A phenylalanine on a helix was the most distinctive residue of the site examined here, on a phosphoglycolate phosphatase from the FCB group of bacteria. A nanobody (VHH) was edited against this target in rounds, each variant being compared with the baseline, the best design up to that point. All structures and outcomes were computed predictions, and none was measured. Numbering is sequential along each chain and follows no antibody scheme.

Target: MMDGVVFDLDGTLLDTLDDIHEVVNRVFRSADLPEPTREEVRFAVGRGVEHLVEKLLPEYRSDEGQLSFLAGRIREVYLEMGSVMTRPYSGIPELLRELDRRGYPMAVLTNKPQASADESVERYFGGVRFLMVRGAVEGFPLKPSPEVSIPVIRALGYPAERIMMVGDSDVDIDTAVNAGMRAVGVSWGFRDAVLLRARGALSIIHRPDELLELLKRADSLSEVGSRVPEGEER

Starting binder: QVQLQESGGGLVQAGGSLRLSCVASGRNARMIMAVWFRQAPGKERKFVAAILGDYPGYAESVKGRFTISRDNAKNTVHLQMNSLKPEDTAVYYCHSTSAALRKQYWGKGTQVTVSS

Backbone model:
């Protein structure tokens, strides 16, 4: 029986790549730095803004201060101009309303900066009740550290094994595995299904409404007493 | 082709102040993003401060004591260093990048020595 859902934001709920690419290009152009391609940005997103800059400017890898300076500028520009091209993925608004209507506790867990995560959730999902929106906060761990999941799991009020972690990247699958949540990969985001299965995703869904089928199967098994793989002794 | 020249270093007592300058010269010598680094004897170069347009940033160890600014008319960037400590003793280097030339430019450095 699954009792709660944790979602990634970028690449899972929101199609944000074009806005992130534009913000990075604006900052790099203004600094007379090489502008990355959309594909280079897609590959670099997921592990926080400092990591994004490090991946895009590997020659500066040993200069944490300069990377942090550029990361700070990216955060600022994103909030100023942000979500021109961003849209929810098709089917996501309907899914979130249905989960809310069914009473599933939901949370967001993202390596996106906290301020940007709050702004995005309010803008695109303001009518949806998330019990927590957890973004990146200076001095605190990022995904895939299991420590980042502790307050999110606590807010949902259920054991980790009763929570689905839904995400589009290896970072999300690793987070779920590290924290003992059930890993659900989505195929429509920034990474392909082959990578997600390789990292340990138990299920891959291709449309948002398929999550409802996963939850329905878990509820049915719980109600009738399941012959479950977890019945195997470990 | 771009040359960066630091000046304003010297010997100062702890608690004192110095003002460093970095002047860019040569063809296409604009400093769009300017960075100050410092290198203590036997240590790696470390980031001190940067300025991009009017947007400044500082290493935690100097925040509140150092101020970076630019004078576009003179193609110059300044580092105002107040409340200097002995651990600020280092050679201070100015750095800038040109994407068009795909080059990084470094000054020769200016020595700052803070006596206790």

In round 1, Y55E in CDR2 probably impaired recognition of the target, according to the model. The edit replaced an aromatic ring with a flexible, negatively charged side chain. Neither design could be placed reliably on the target, so no contacts explained the difference. The starting binder remained the baseline.

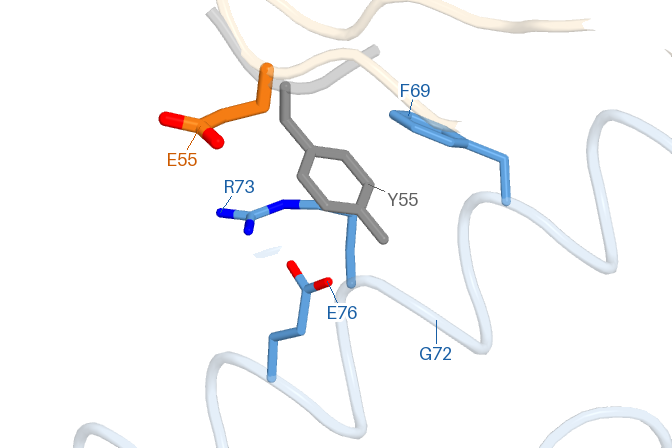
Binder edit Y55E with target F69, G72, R73 and E76, showing the old side chain in gray, the new one in orange and target residues in blue. In every panel, a dashed line is a polar contact in that particular model; the text follows the consensus of the predictions, so the two can differ.

In round 2, T97N in CDR3 produced far tighter predicted binding than the baseline. The binder now adopted a well-defined position, with N97 hydrogen-bonded to the backbone of target A31 and D32, where a helix gave way to a loop. The asparagine amide reaches farther than the threonine hydroxyl, which plausibly let it meet backbone groups left available at the helix end. T97N was carried forward.

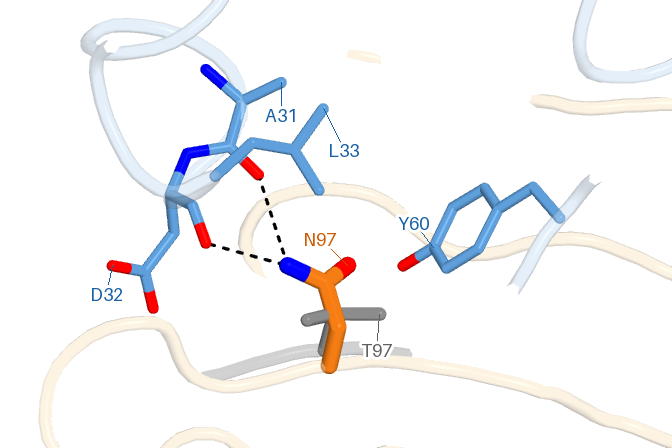
Binder edit T97N with target A31, D32, L33 and Y60.

With Q104L in round 3, the modelled complex seemed about as tightly bound as before. Glutamine and leucine at this CDR3 position both rested against target Y60. The ring apparently accepted either neighbor, and added hydrophobicity brought no evident benefit. Q104 was retained.

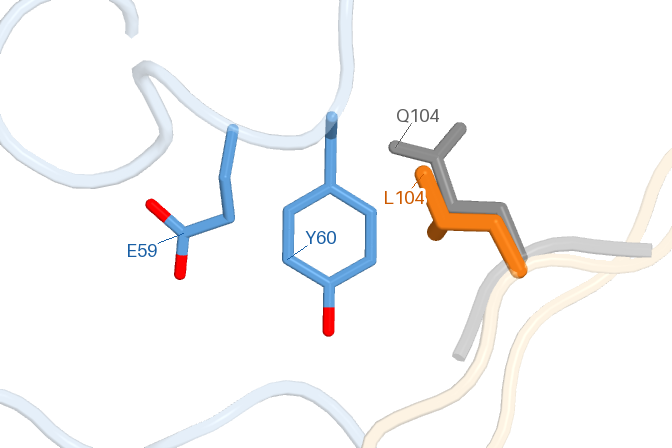
Binder edit Q104L with target E59 and Y60.

K103R, in round 4, seemed not to matter for predicted binding. Neither basic side chain made a persistent contact with the target from this CDR3 position. Elsewhere, binder M33 lost its packing against target L33, and the backbone of binder A99 lost a hydrogen bond to target D32, without evident cost. The baseline was unchanged.

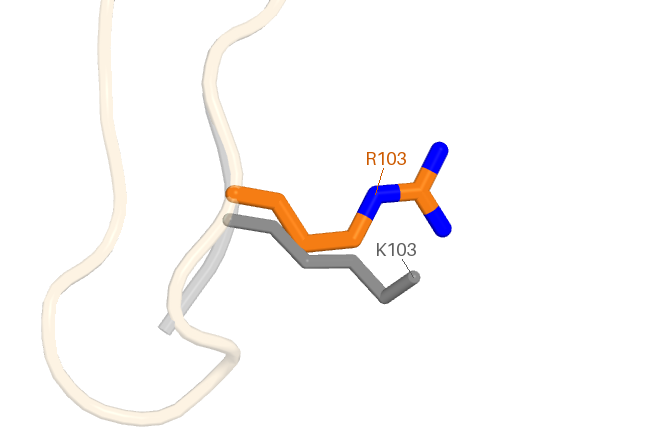
Binder edit K103R, with no target residue near enough to be drawn.

With P56T in round 5, computed binding came out stronger than for the baseline. Both proline and threonine only grazed target F69, but the adjacent CDR2 residue, Y55, gained a hydrogen bond to the F69 backbone and packing against target G72. The benefit was therefore probably indirect: removing the backbone constraint of proline may have let the tyrosine settle against the helix. P56T joined T97N in the baseline.

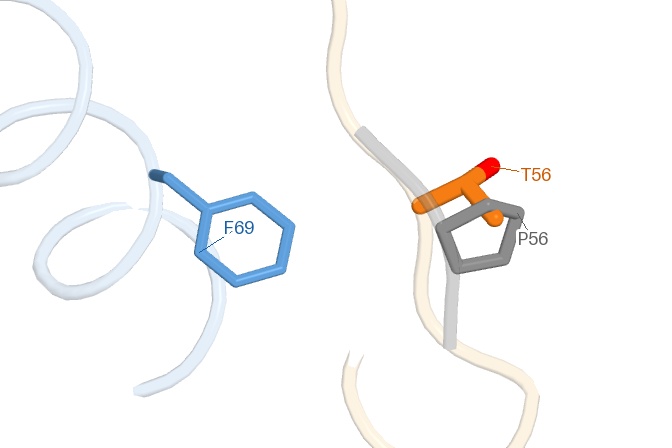
Binder edit P56T with target F69.

In round 6, Y55D greatly reduced predicted target engagement. The tyrosine had lain along target F69, G72, R73 and E76, hydrogen-bonding to the backbone of F69 and R73, whereas the aspartate variant had no dependable placement. A short carboxylate could hardly replace that broad surface and may have been repelled by E76, a reading that also fitted Y55E. The edit was discarded.

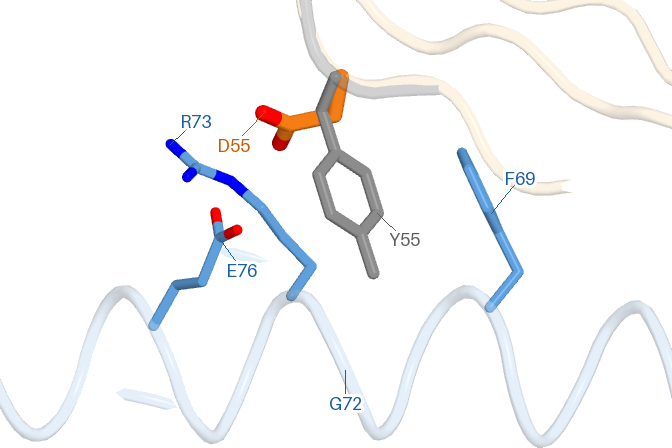
Binder edit Y55D, overlaid on the baseline pose, with target F69, G72, R73 and E76.

According to the model, R102L in round 7 probably impaired recognition. The CDR3 arginine had no lasting partner on the target, and leucine merely brushed target P34. Binder H95 gained packing against target Y60, but binder V35 and Y55 lost theirs against target Q66 and G72, respectively. Local contacts did not explain the result, although a small shift of the binder or the loss of positive charge near an acidic surface may have contributed. R102 was kept.

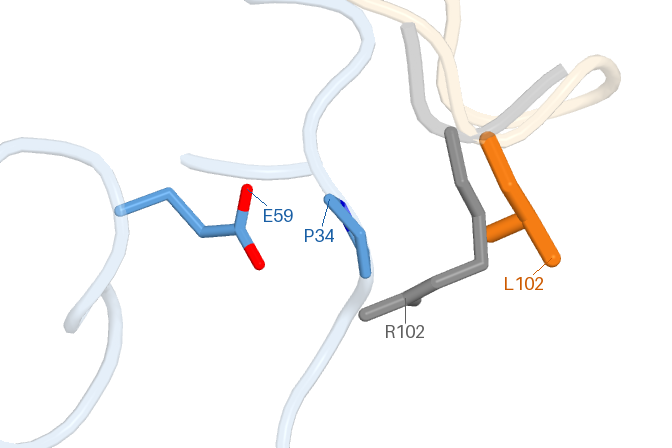
Binder edit R102L with target P34 and E59.

In round 8, L52M in CDR2 produced predicted binding roughly equivalent to the baseline. Methionine preserved the contacts of leucine with target A31 and F69 and also reached L70 and R73. Binder F47 gained contact with target F69, while binder Y55 lost its packing against target G72. That loss, or the cost of ordering a flexible side chain, may have offset the wider reach. The edit was not adopted.

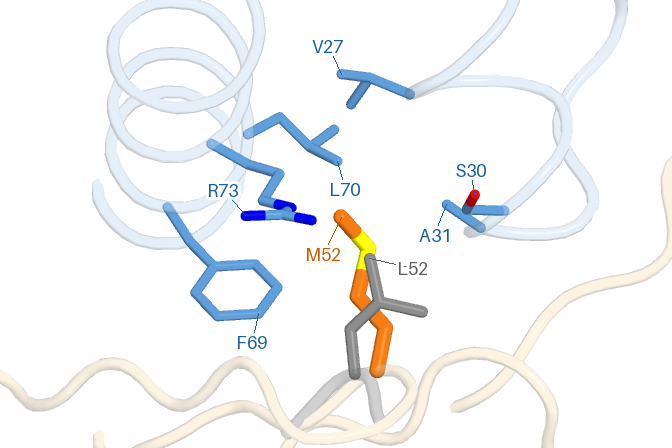
Binder edit L52M with target V27, S30, A31, F69, L70 and R73.

With I32Y+T56N+R102N in round 9, the modelled complex seemed far more loosely bound. In the baseline, I32 of CDR1 had sat against target A31 and D32, while binder T56 had skimmed target F69 and binder R102 had held no stable contact. The variant could no longer be positioned with confidence. A bulky tyrosine might have crowded the helix end, but the effects of the three edits could not be separated, and none was kept.

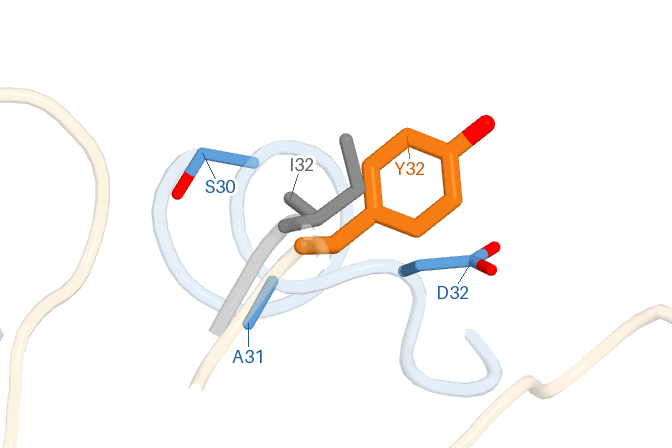
Binder edit I32Y with target S30, A31 and D32.

Y55A, in round 10, seemed to hurt predicted binding. Alanine still touched target F69 and R73 but gave up the hydrogen bonds to their backbone and the packing against G72 and E76. The penalty was milder than for Y55D on the same baseline, suggesting that losing the ring and hydroxyl was costly in itself and that a negative charge added to the cost. Y55 stayed.

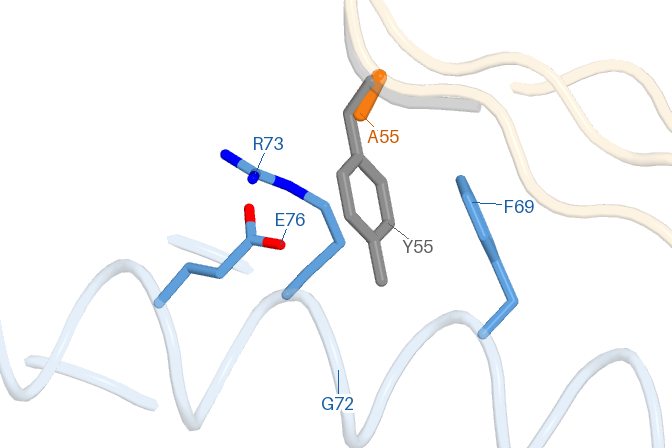
Binder edit Y55A with target F69, G72, R73 and E76.

With H95V in round 11, computed binding came out about equal to the baseline. The histidine, at the base of CDR3, had made only glancing contact with target Q66, and valine had no consistent partner. New packing of binder F37 against Q66, and of binder N97 against target L33, brought no net advantage. The position appeared peripheral, and the baseline stood.

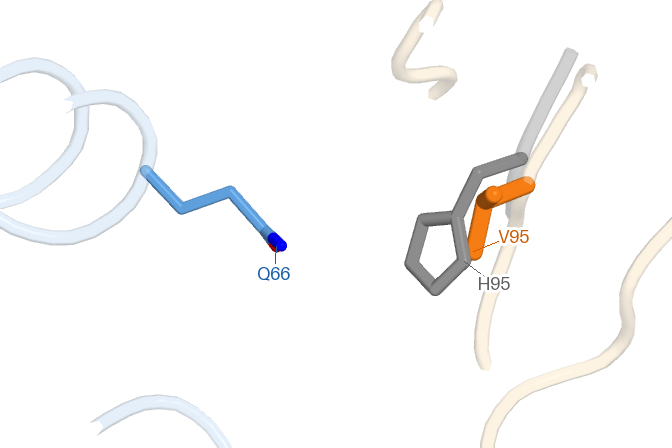
Binder edit H95V with target Q66.

In round 12, I32L+L52I+H95N improved predicted target engagement. Binder L32 maintained contact with target A31 and D32, binder I52 did so with target A31 and F69, and both now extended to target S30. Binder N95, like the histidine, scarcely met target Q66. Altered branching of the two aliphatic side chains may have fitted the helix end more closely, but no variant isolated any of these edits. All three entered the baseline.

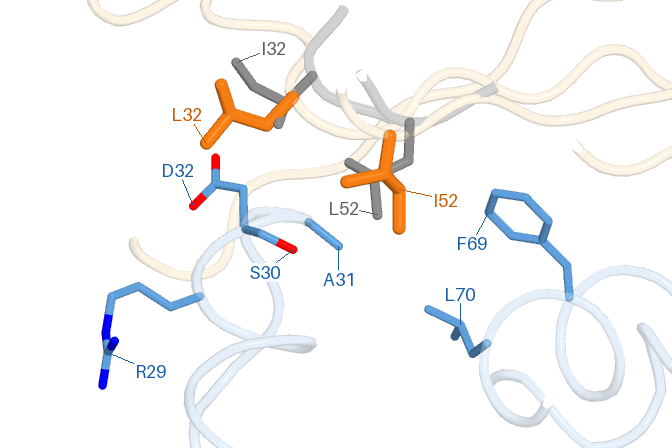
Binder edits L52I and I32L with target R29, S30, A31, D32, F69 and L70.

In round 13, the model indicated that A99D in CDR3 probably impaired recognition severely. Alanine had nestled against target D32, L33 and P34, with its backbone hydrogen-bonded to both the backbone and the side chain of D32. With aspartate, no reliable arrangement of the complex emerged. A larger, acidic side chain presumably crowded this loop and repelled D32. A99 was retained.

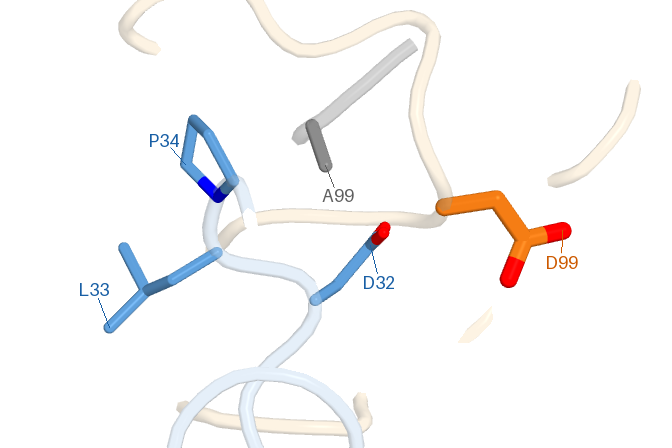
Binder edit A99D, overlaid on the baseline pose, with target D32, L33 and P34.

In round 14, S98G produced far looser predicted binding than the baseline. The serine had only lightly touched target D32, so direct contact did not explain why the glycine variant lacked a well-defined position. Because this residue lay between binder N97 and A99, the flexibility of glycine may have unsettled the CDR3 segment that presented both to the target. The edit was rejected.

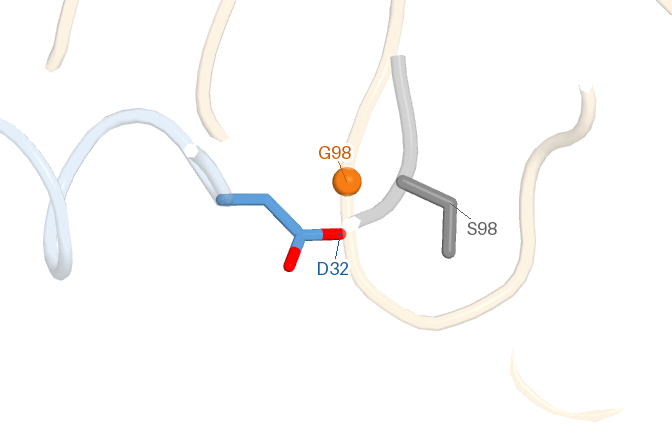
Binder edit S98G, overlaid on the baseline pose, with target D32.

The best design overall was that of round 12. It differed from the starting binder by I32L+L52I+P56T+H95N+T97N, ranked far above it and had a confidently predicted interface.

Final binder: QVQLQESGGGLVQAGGSLRLSCVASGRNARMLMAVWFRQAPGKERKFVAAIIGDYTGYAESVKGRFTISRDNAKNTVHLQMNSLKPEDTAVYYCNSNSAALRKQYWGKGTQVTVSS

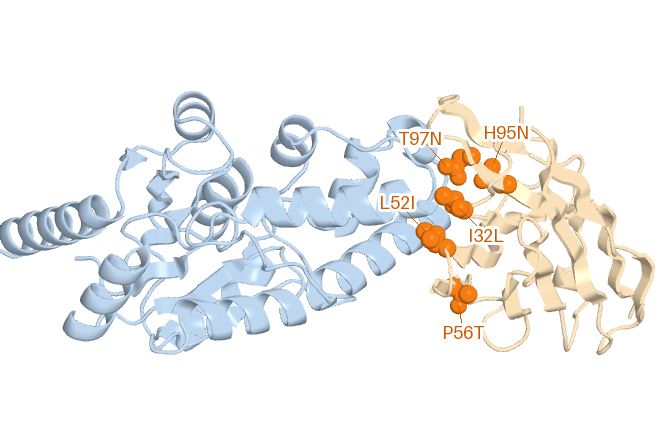
The whole final complex, with the target in pale blue, the binder in pale orange and the side chains that differ from the start as orange spheres.

At the helix end and loop formed by target S30 to P34, the predictions favored hydrogen bonds to the backbone, flanked by nonpolar packing. On the binder this meant asparagine at 97, serine rather than glycine at 98 and a small, uncharged alanine at 99, with L32, M33 and I52 alongside. On the helix bearing target F69, they favored tyrosine at binder position 55, supplying both a ring and a hydroxyl, with threonine rather than proline at 56. Binder M33, F47, A50 and I52 completed a hydrophobic surround for F69, while binder V35 and F37 met target Q66 and D63, although of these only position 52 was varied.

The predictions were largely indifferent to the single edits tried at binder positions 52, 95, 103 and 104, and they preferred arginine to leucine at 102. They argued against removing the ring at 55, and most strongly against aspartate at 55 or 99, glycine at 98 and the combination I32Y+T56N+R102N.